# Side-chain replacements in a minibinder against an ABM domain protein

The target is an ABM domain-containing protein from Actinomycetes: MSEVIVVATISPKPGEEQAVRDAVLAAIPEVHGEPGCGKYALHEATGDSTDLVMIERWESFEALATHGGAPALTELGKKIRPLLAGPLDVKTFSPVPAGDANKGAI

The starting design is a 77-residue minibinder: MTPEELARILRKAIRGAPKDGDPDVTFIIQMPIVRHYARENSDGSVSREEIRALFQLVVDLSKERFGVEFEIPKEYQ

A model of the two together, with the target as the first chain:
């Protein structure tokens, strides 16, 4: 059972920032109910960037793959695609636990 | 995880995705999954041809489900 960490960067077009943020926030509760969702937490860039970053933990490849085909994400995608400056940037990572079990893992 | 197990997971995920959903969103998630799997198995336990087949499966399933023509990563062509 290999957990997968995801960092997804969402880049709104100028002027669409609030609409994108609101749509993403509205999708979160449903994603939290998806099987194997360990974390799904929205972050805003500080400074000059208007990027949003979703930081996620999925219990397995199966959980992440299922999420990728699930209604919450696919409906969100339809809603925000015309509002984005470019495609979502999705990066995946394997955890490297170290030190304190809580502080060294998300 | 074997390549066959991952293939089963990918089929279930893509074939189960809403047909009227955003195919780019589904694809953007499934392709990184195969890349991640390739990196975890870079010791040769899964052959390059098996990895290419998994990328091709995602492309084929996306065409089947959504009618969209994606491409596998160039380094695997």
């Amino acid at each position: 059972m290999s957990e997968v960490i995801v960092v997804a960067t969402i880049s709104p077009k100028p002027g669409e920032e609030q609409a994108v943020r609101d749509a993403v926030l509205a999708a979160i509760p449903e994603v939290h109910g998806e099987p194997g969702c360990g974390k799904y937490a929205l972050h805003e860039a500080t400074g000059d960037s208007t990027d949003l970053v979703m930081i996620e933990r999925w219990e397995s490849f199966e959980a992440l793959a299922t999420h990728g085909g699930a209604p919450a994400l696919t409906e969100l995608g339809k809603k925000i695609r015309p509002l984005l400056a470019g495609p979502l940037d999705v990066k995946t990572f394997s955890p490297v636990p170290a030190g304190d079990a809580n502080k060294g893992a998300i | 995880m074997t390549p066959e197990e991952l293939a089963r997971i990918l089929r279930k995920a893509i074939r189960g995705a809403p047909k009227d959903g955003d195919p780019d969103v589904t694809f953007i998630i499934q392709m990184p999954i195969v890349r991640h799997y390739a990196r975890e198995n870079s010791d040769g336990s899964v052959s390059r041809e098996e990895i290419r087949a998994l990328f091709q499966l995602v492309v084929d399933l996306s065409k089947e489900r959504f009618g969209v023509e994606f491409e596998i990563p160039k380094e695997y062509q």

The site combines a helical surface, including target Phe61, Leu64, Ala65 and Leu73, with strand residues such as target Val90 and Thr92. The binder's second helix lies across both, while its first helix and the connecting loop meet the helical part. Below, target residues are always labelled as such, and all others belong to the binder. All structures and binding effects here are computed predictions, not experimental findings.

## Ile9 to Leu and His36 to Phe

Swapping in Leu9 and Phe36 is predicted to leave a much weaker binder. In the first helix, Leu9 keeps the contact with target Glu62. In the second, Phe36 retains histidine's packing and adds target Val4, but cannot hydrogen-bond to target Thr92 and Ser94. Those lost bonds are a plausible cause, although the two replacements are not separated.

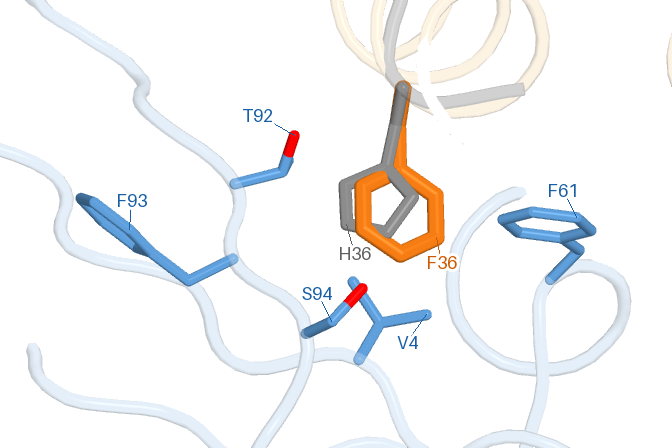
His36 to Phe, with the old side chain gray, the new one orange, and target Val4, Phe61, Thr92, Phe93 and Ser94 blue. Throughout, dashed lines are the polar contacts of just the one model drawn; the description keeps to bonds found in a majority of the models.

## Ala13 to Met

Changing Ala13 to Met sharply decreases predicted affinity. Alanine's methyl group, on the first helix, rests against target Ala65. With methionine, the binder has no reliably modelled placement, suggesting too little room for a long side chain.

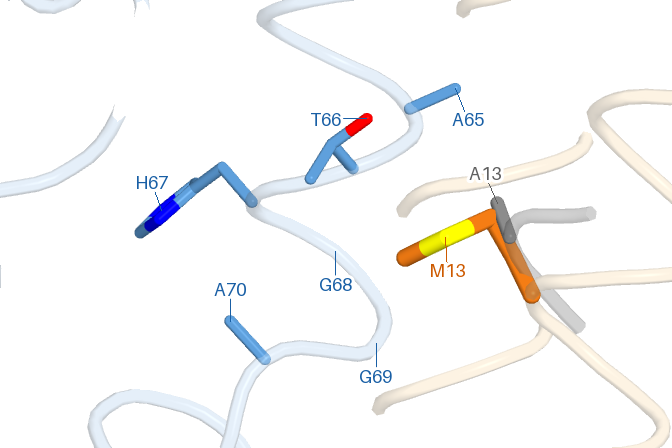
Ala13 to Met beside target Ala65 through Ala70.

## Ala13 to Phe and Glu40 to Tyr

With Phe13 and Tyr40, the modelled hold on the target is far looser. Previously, Ala13 touches target Ala65, while Glu40 in the second helix meets target Phe61 and hydrogen-bonds to target Ser94. The mutant has no dependable bound arrangement, and either bulky ring could be responsible.

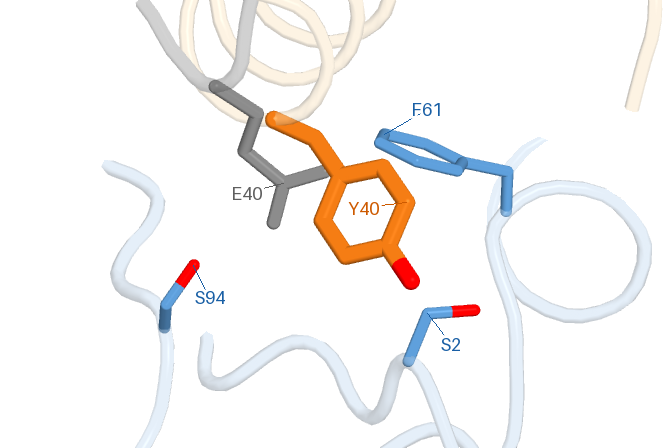
Glu40 to Tyr near target Ser2, Phe61 and Ser94.

## Ala13 to Gln and Gly21 to Trp

The computed outcome of Gln13 with Trp21 is a large loss of binding. Gln13 still touches target Ala65, and Trp21 reaches from the loop to target Gly69 and Thr74. However, neighbouring loop contacts disappear, including the backbone hydrogen bond from Asp20 to target Lys78. Bulk at either position may displace the loop.

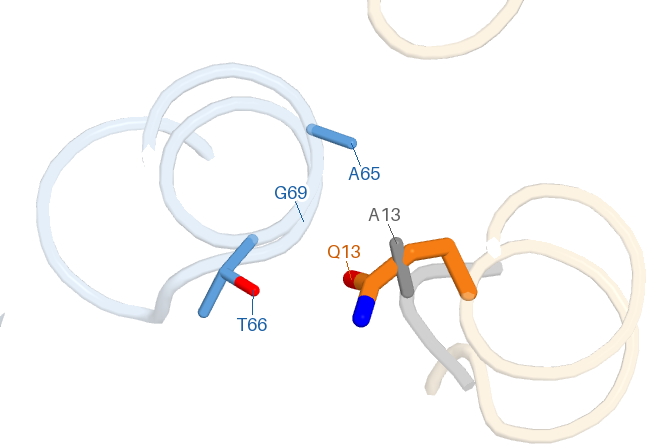
Ala13 to Gln beside target Ala65, Thr66 and Gly69.

## Ile28 to Leu and Glu69 to Asp

For the mutant with Leu28 and Asp69, predicted affinity improves. Residue 28, in the second helix, shifts from target Val90 to target Leu88, and Asp20 gains a salt bridge to target Lys78. Loop residue 69 makes no lasting contact in either form. Leucine's different branching may suit this nonpolar patch, but its effect is not isolated. Both replacements enter the running best.

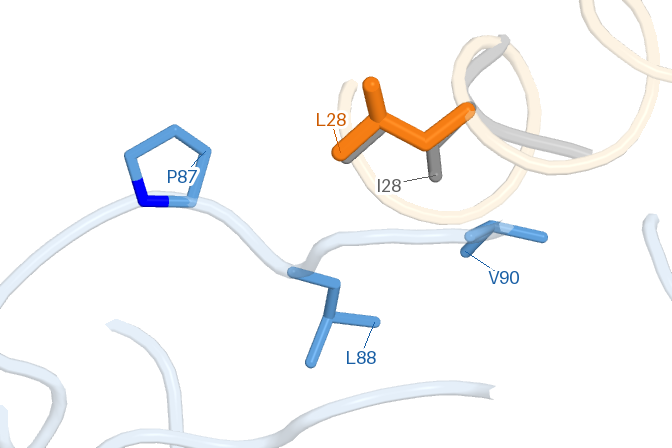
Ile28 to Leu near target Pro87, Leu88 and Val90.

## Val25 to Ile and Gln30 to His

Adding Ile25 and His30 should make binding much weaker. Both sit in the second helix. Ile25 keeps valine's contact with target Leu73 and adds target Gly77 and Leu88. His30 preserves a hydrogen bond to the backbone of target Ala65 and adds target Gly68. These extra contacts do not explain the loss.

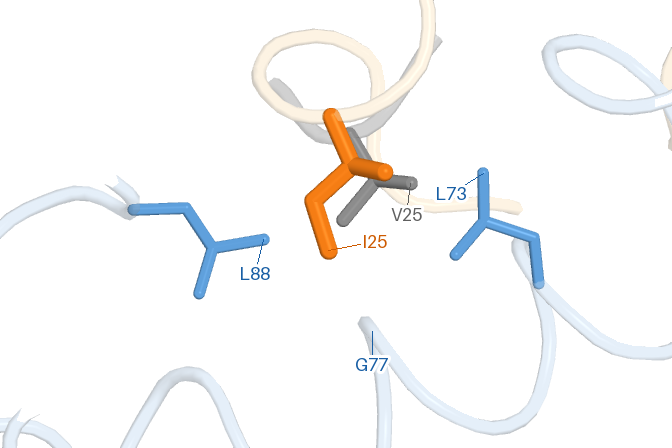
Val25 to Ile among target Leu73, Gly77 and Leu88.

## Gln30 to His and Glu75 to Asp

Swapping in His30 and Asp75 is expected to leave an about equally good binder. Histidine again takes over glutamine's bond to target Ala65, while the binder's residue 75 stays off the interface. This tolerance points to Ile25 as the likelier problem in the preceding mutant.

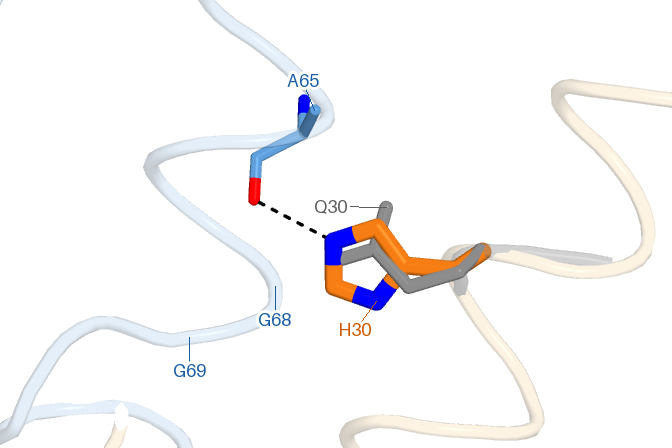
Gln30 to His beside target Ala65, Gly68 and Gly69.

## His36 to Gln

Changing His36 to Gln decreases predicted affinity. The amide preserves hydrogen bonds to target Thr92 and Ser94, but of the ring's packing partners only target Phe61 remains. Ile29 and Pro32 also lose target Val90. In this background, hydrogen bonding apparently cannot make up for reduced packing.

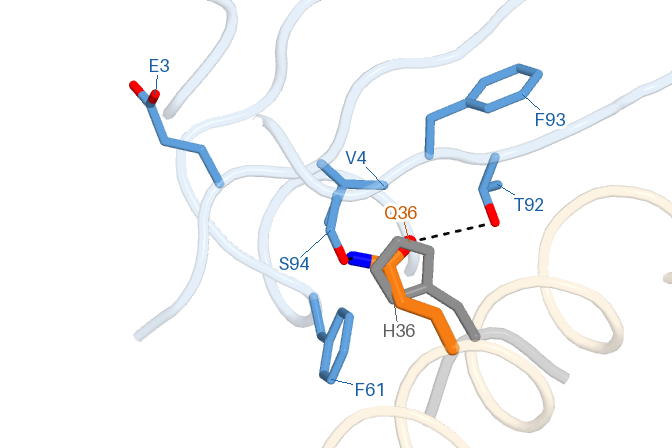
His36 to Gln near target Phe61, Thr92, Phe93 and Ser94.

## Asp20 to Gln and Asp24 to Glu

With Gln20 and Glu24, the modelled hold is neither clearly tighter nor looser. Neutralizing loop residue 20 removes a like charge near target Glu75, but also the salt bridge to target Lys78. Lengthening residue 24 loses its bridge to target Arg81. Reduced repulsion and new packing by Val25 and Thr26 may offset these losses.

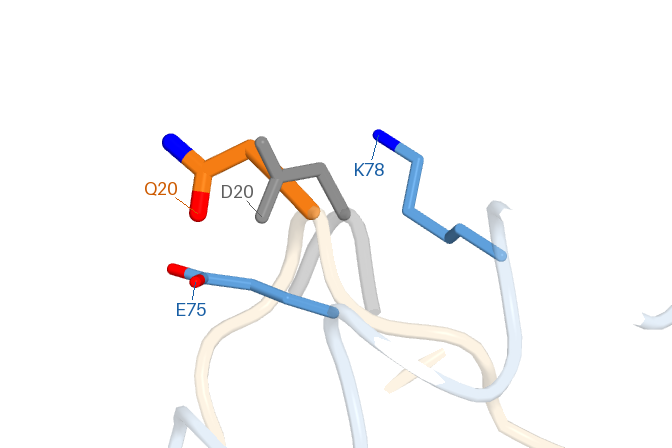
Asp20 to Gln near target Glu75 and Lys78.

## Val25 to Asn and Ile33 to Met

The predicted outcome of Asn25 with Met33 is a large loss of binding. Asn25 adds a hydrogen bond to the backbone of target Leu73, and Met33 keeps isoleucine's partners, target Phe61, Leu64 and Ala65. Ile29 and Glu40 each lose packing. Burying a polar amide could be costly, as could ordering a flexible methionine.

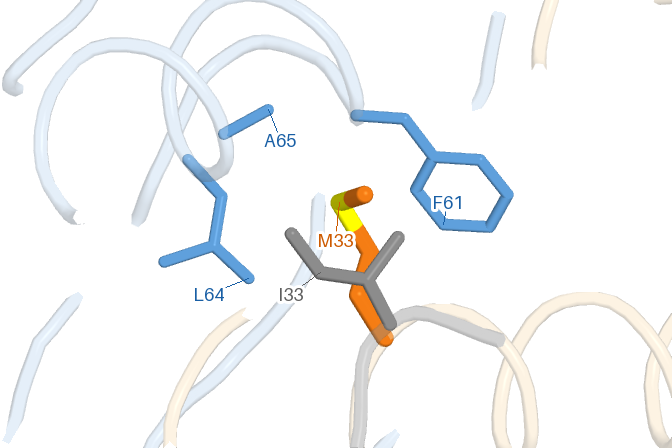
Ile33 to Met against target Phe61, Leu64 and Ala65.

## Leu10 to Phe and His36 to Gln

For the mutant with Phe10 and Gln36, computed affinity improves. Gln36 keeps the hydrogen bond to target Ser94, exchanges that to target Thr92 for one to the backbone of target Glu3, and lies against target Val4 and Phe61.

Because Gln36 alone is unfavorable, Phe10 makes the difference, although neither it nor Leu10 consistently touches the target. It may adjust how the binder's helices pack together. Both replacements join the running best.

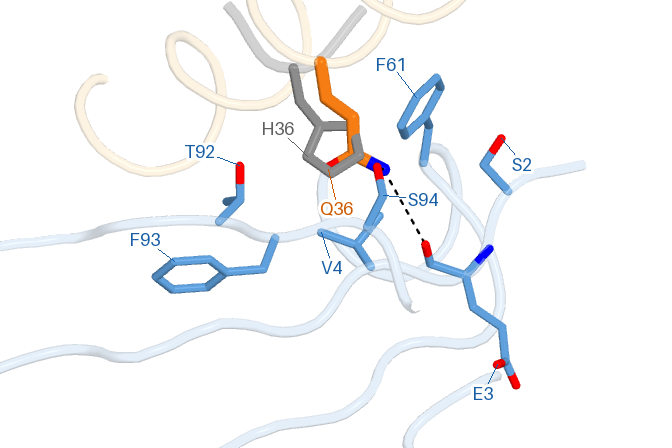
His36 to Gln among target Glu3, Val4, Phe61, Thr92 and Ser94.

## Ile9 to Thr and Gly21 to Arg

Adding Thr9 and Arg21 should make binding far weaker. Beforehand, Ile9 leans on target Glu62 and Gly21 only grazes target Thr74. Afterwards, no trustworthy complex emerges. Threonine offers less nonpolar surface and arginine restricts a glycine-containing loop, so either could contribute.

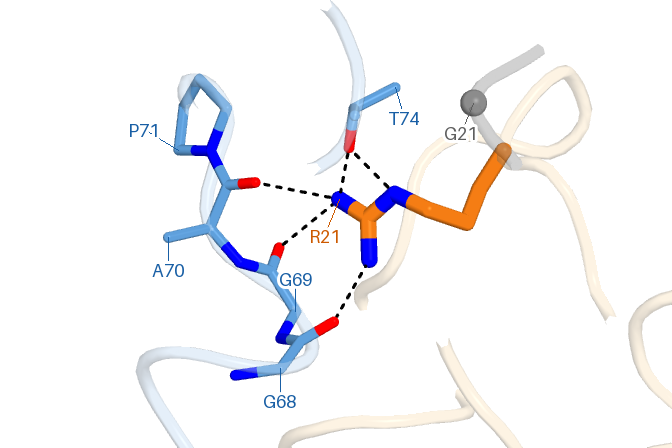
Gly21 to Arg near target Gly69, Pro71 and Thr74.

## Leu28 to Arg

Swapping in Arg28 is predicted to leave a comparable binder. In the running best, Leu28 only brushes target Leu88 and Val90, whereas arginine lies against target Pro87. The position seems exposed enough to accept a charge.

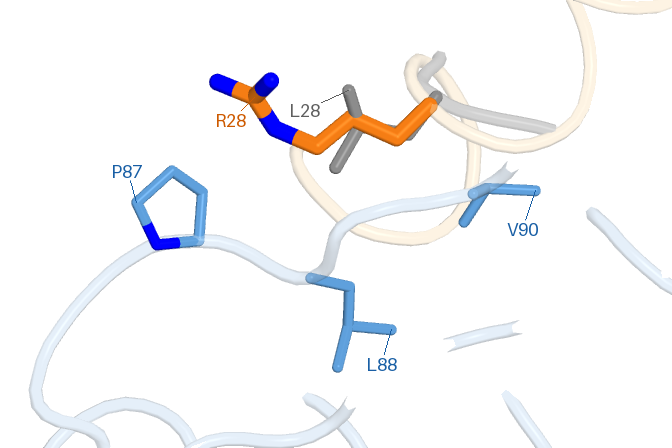
Leu28 to Arg near target Pro87, Leu88 and Val90.

## Pro32 to Leu

Changing Pro32 to Leu increases predicted affinity. Proline touches target Thr92, while leucine spans target Val90 and Thr92, and Leu28 now meets target Val90 too. Better coverage of the strand, perhaps with a more regular second helix, seems to outweigh losses such as the salt bridge from Asp20 to target Lys78. Leu32 joins the running best.

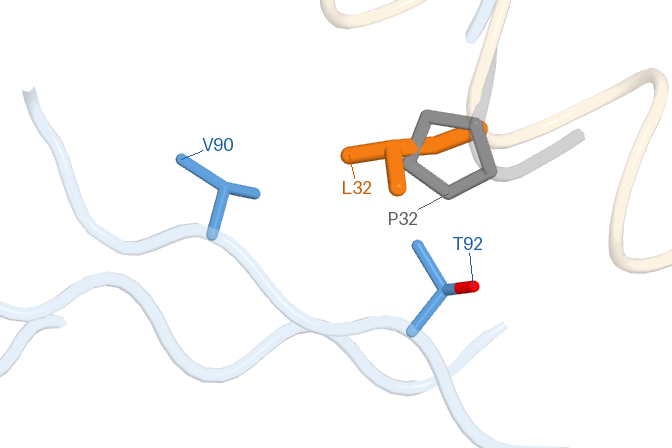
Pro32 to Leu against target Val90 and Thr92.

## Lys12 to Arg and Gly16 to Asp

With Arg12 and Asp16, the modelled hold is essentially unchanged. Before and after replacement, these first-helix positions merely skim target Glu62 and Gly69, respectively, which probably leaves their charges little influence.

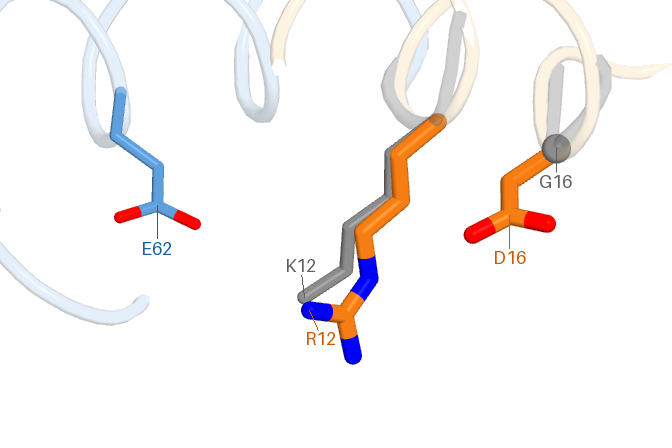
Lys12 to Arg and Gly16 to Asp, shown with target Glu62.

## Pro18 to Arg

The expected outcome of Pro18 to Arg is no real change in binding. This loop residue trades packing against target Pro71 for a salt bridge with target Glu75. Water competes for exposed charges, which may make the exchange roughly even.

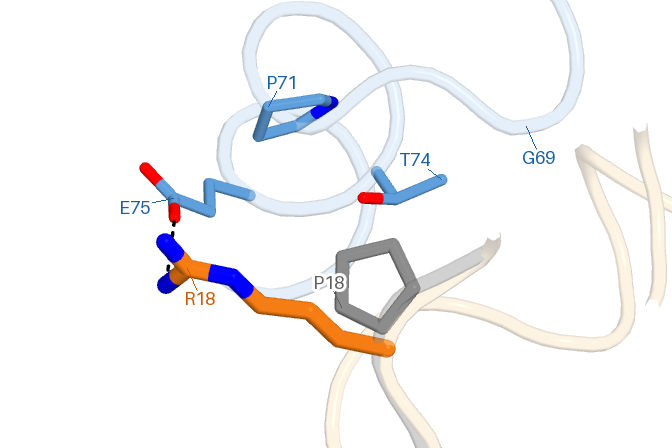
Pro18 to Arg near target Pro71, Thr74 and Glu75.

## Leu32 to Ser and Ile33 to Met

For the mutant with Ser32 and Met33, predicted affinity declines steeply. Serine hydrogen-bonds to the backbone of target Val90 but gives up leucine's packing across the strand, while Met33 again retains isoleucine's partners. Lost nonpolar coverage is a likely cause, though both mutants containing Met33 fare poorly, so it may contribute.

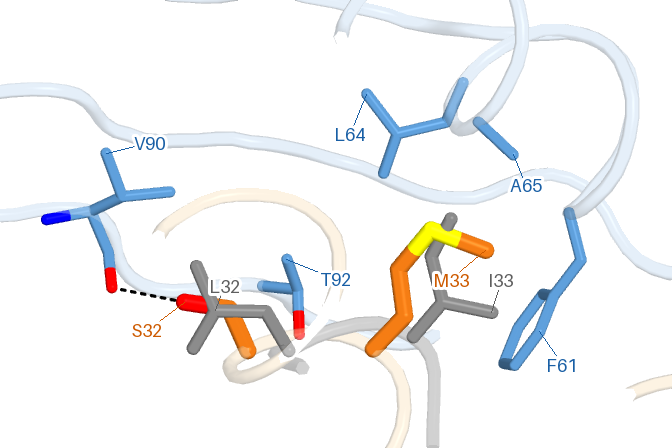
Leu32 to Ser and Ile33 to Met with target Phe61, Leu64, Ala65, Val90 and Thr92.

## Ala13 to Phe

Adding Phe13 alone should make binding much weaker. Alanine's close contact with target Ala65 gives way to an uncertain placement of the binder. As with methionine, crowding is the natural inference.

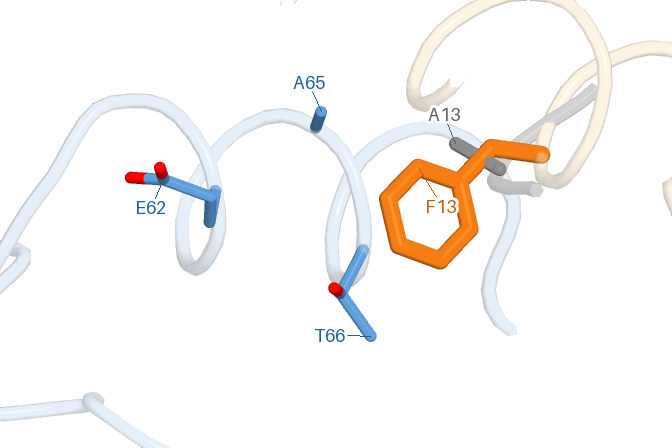
Ala13 to Phe beside target Glu62, Ala65 and Thr66.

## What the target wants

The overall best design combines Leu10 to Phe, Ile28 to Leu, Pro32 to Leu, His36 to Gln and Glu69 to Asp. It is predicted to bind far better than the start, with a confidently modelled interface.

Its sequence is: MTPEELARIFRKAIRGAPKDGDPDVTFLIQMLIVRQYARENSDGSVSREEIRALFQLVVDLSKERFGVDFEIPKEYQ

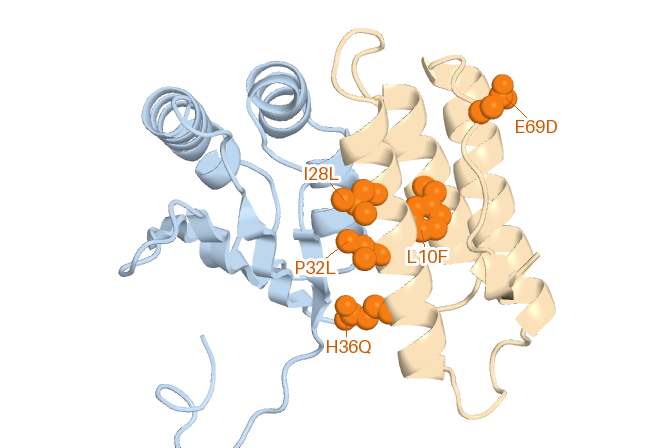
The final complex, with the target pale blue, the binder pale orange and side chains that differ from the start as orange spheres.

The predictions favor a nonpolar face on the second helix: Val25 against target Leu73, Ile29 and Ile33 around target Leu64, and Leu32 across target Val90 and Thr92. Hydrogen bonds border this face, from Thr26 and Gln30 to the target backbone and from Gln36 and Glu40 to target Ser94. Glutamine at position 36 is favored only together with Phe10.

Positions 12, 16, 18, 20, 24 and 28 tolerate the replacements tried, without predicted gain. The predictions favor keeping Ala13 small and, less certainly because the evidence comes from paired replacements, retaining Ile9, Gly21, Val25 and Ile33. With the same caution, they argue against a small polar side chain at position 32 or one unable to hydrogen-bond at position 36.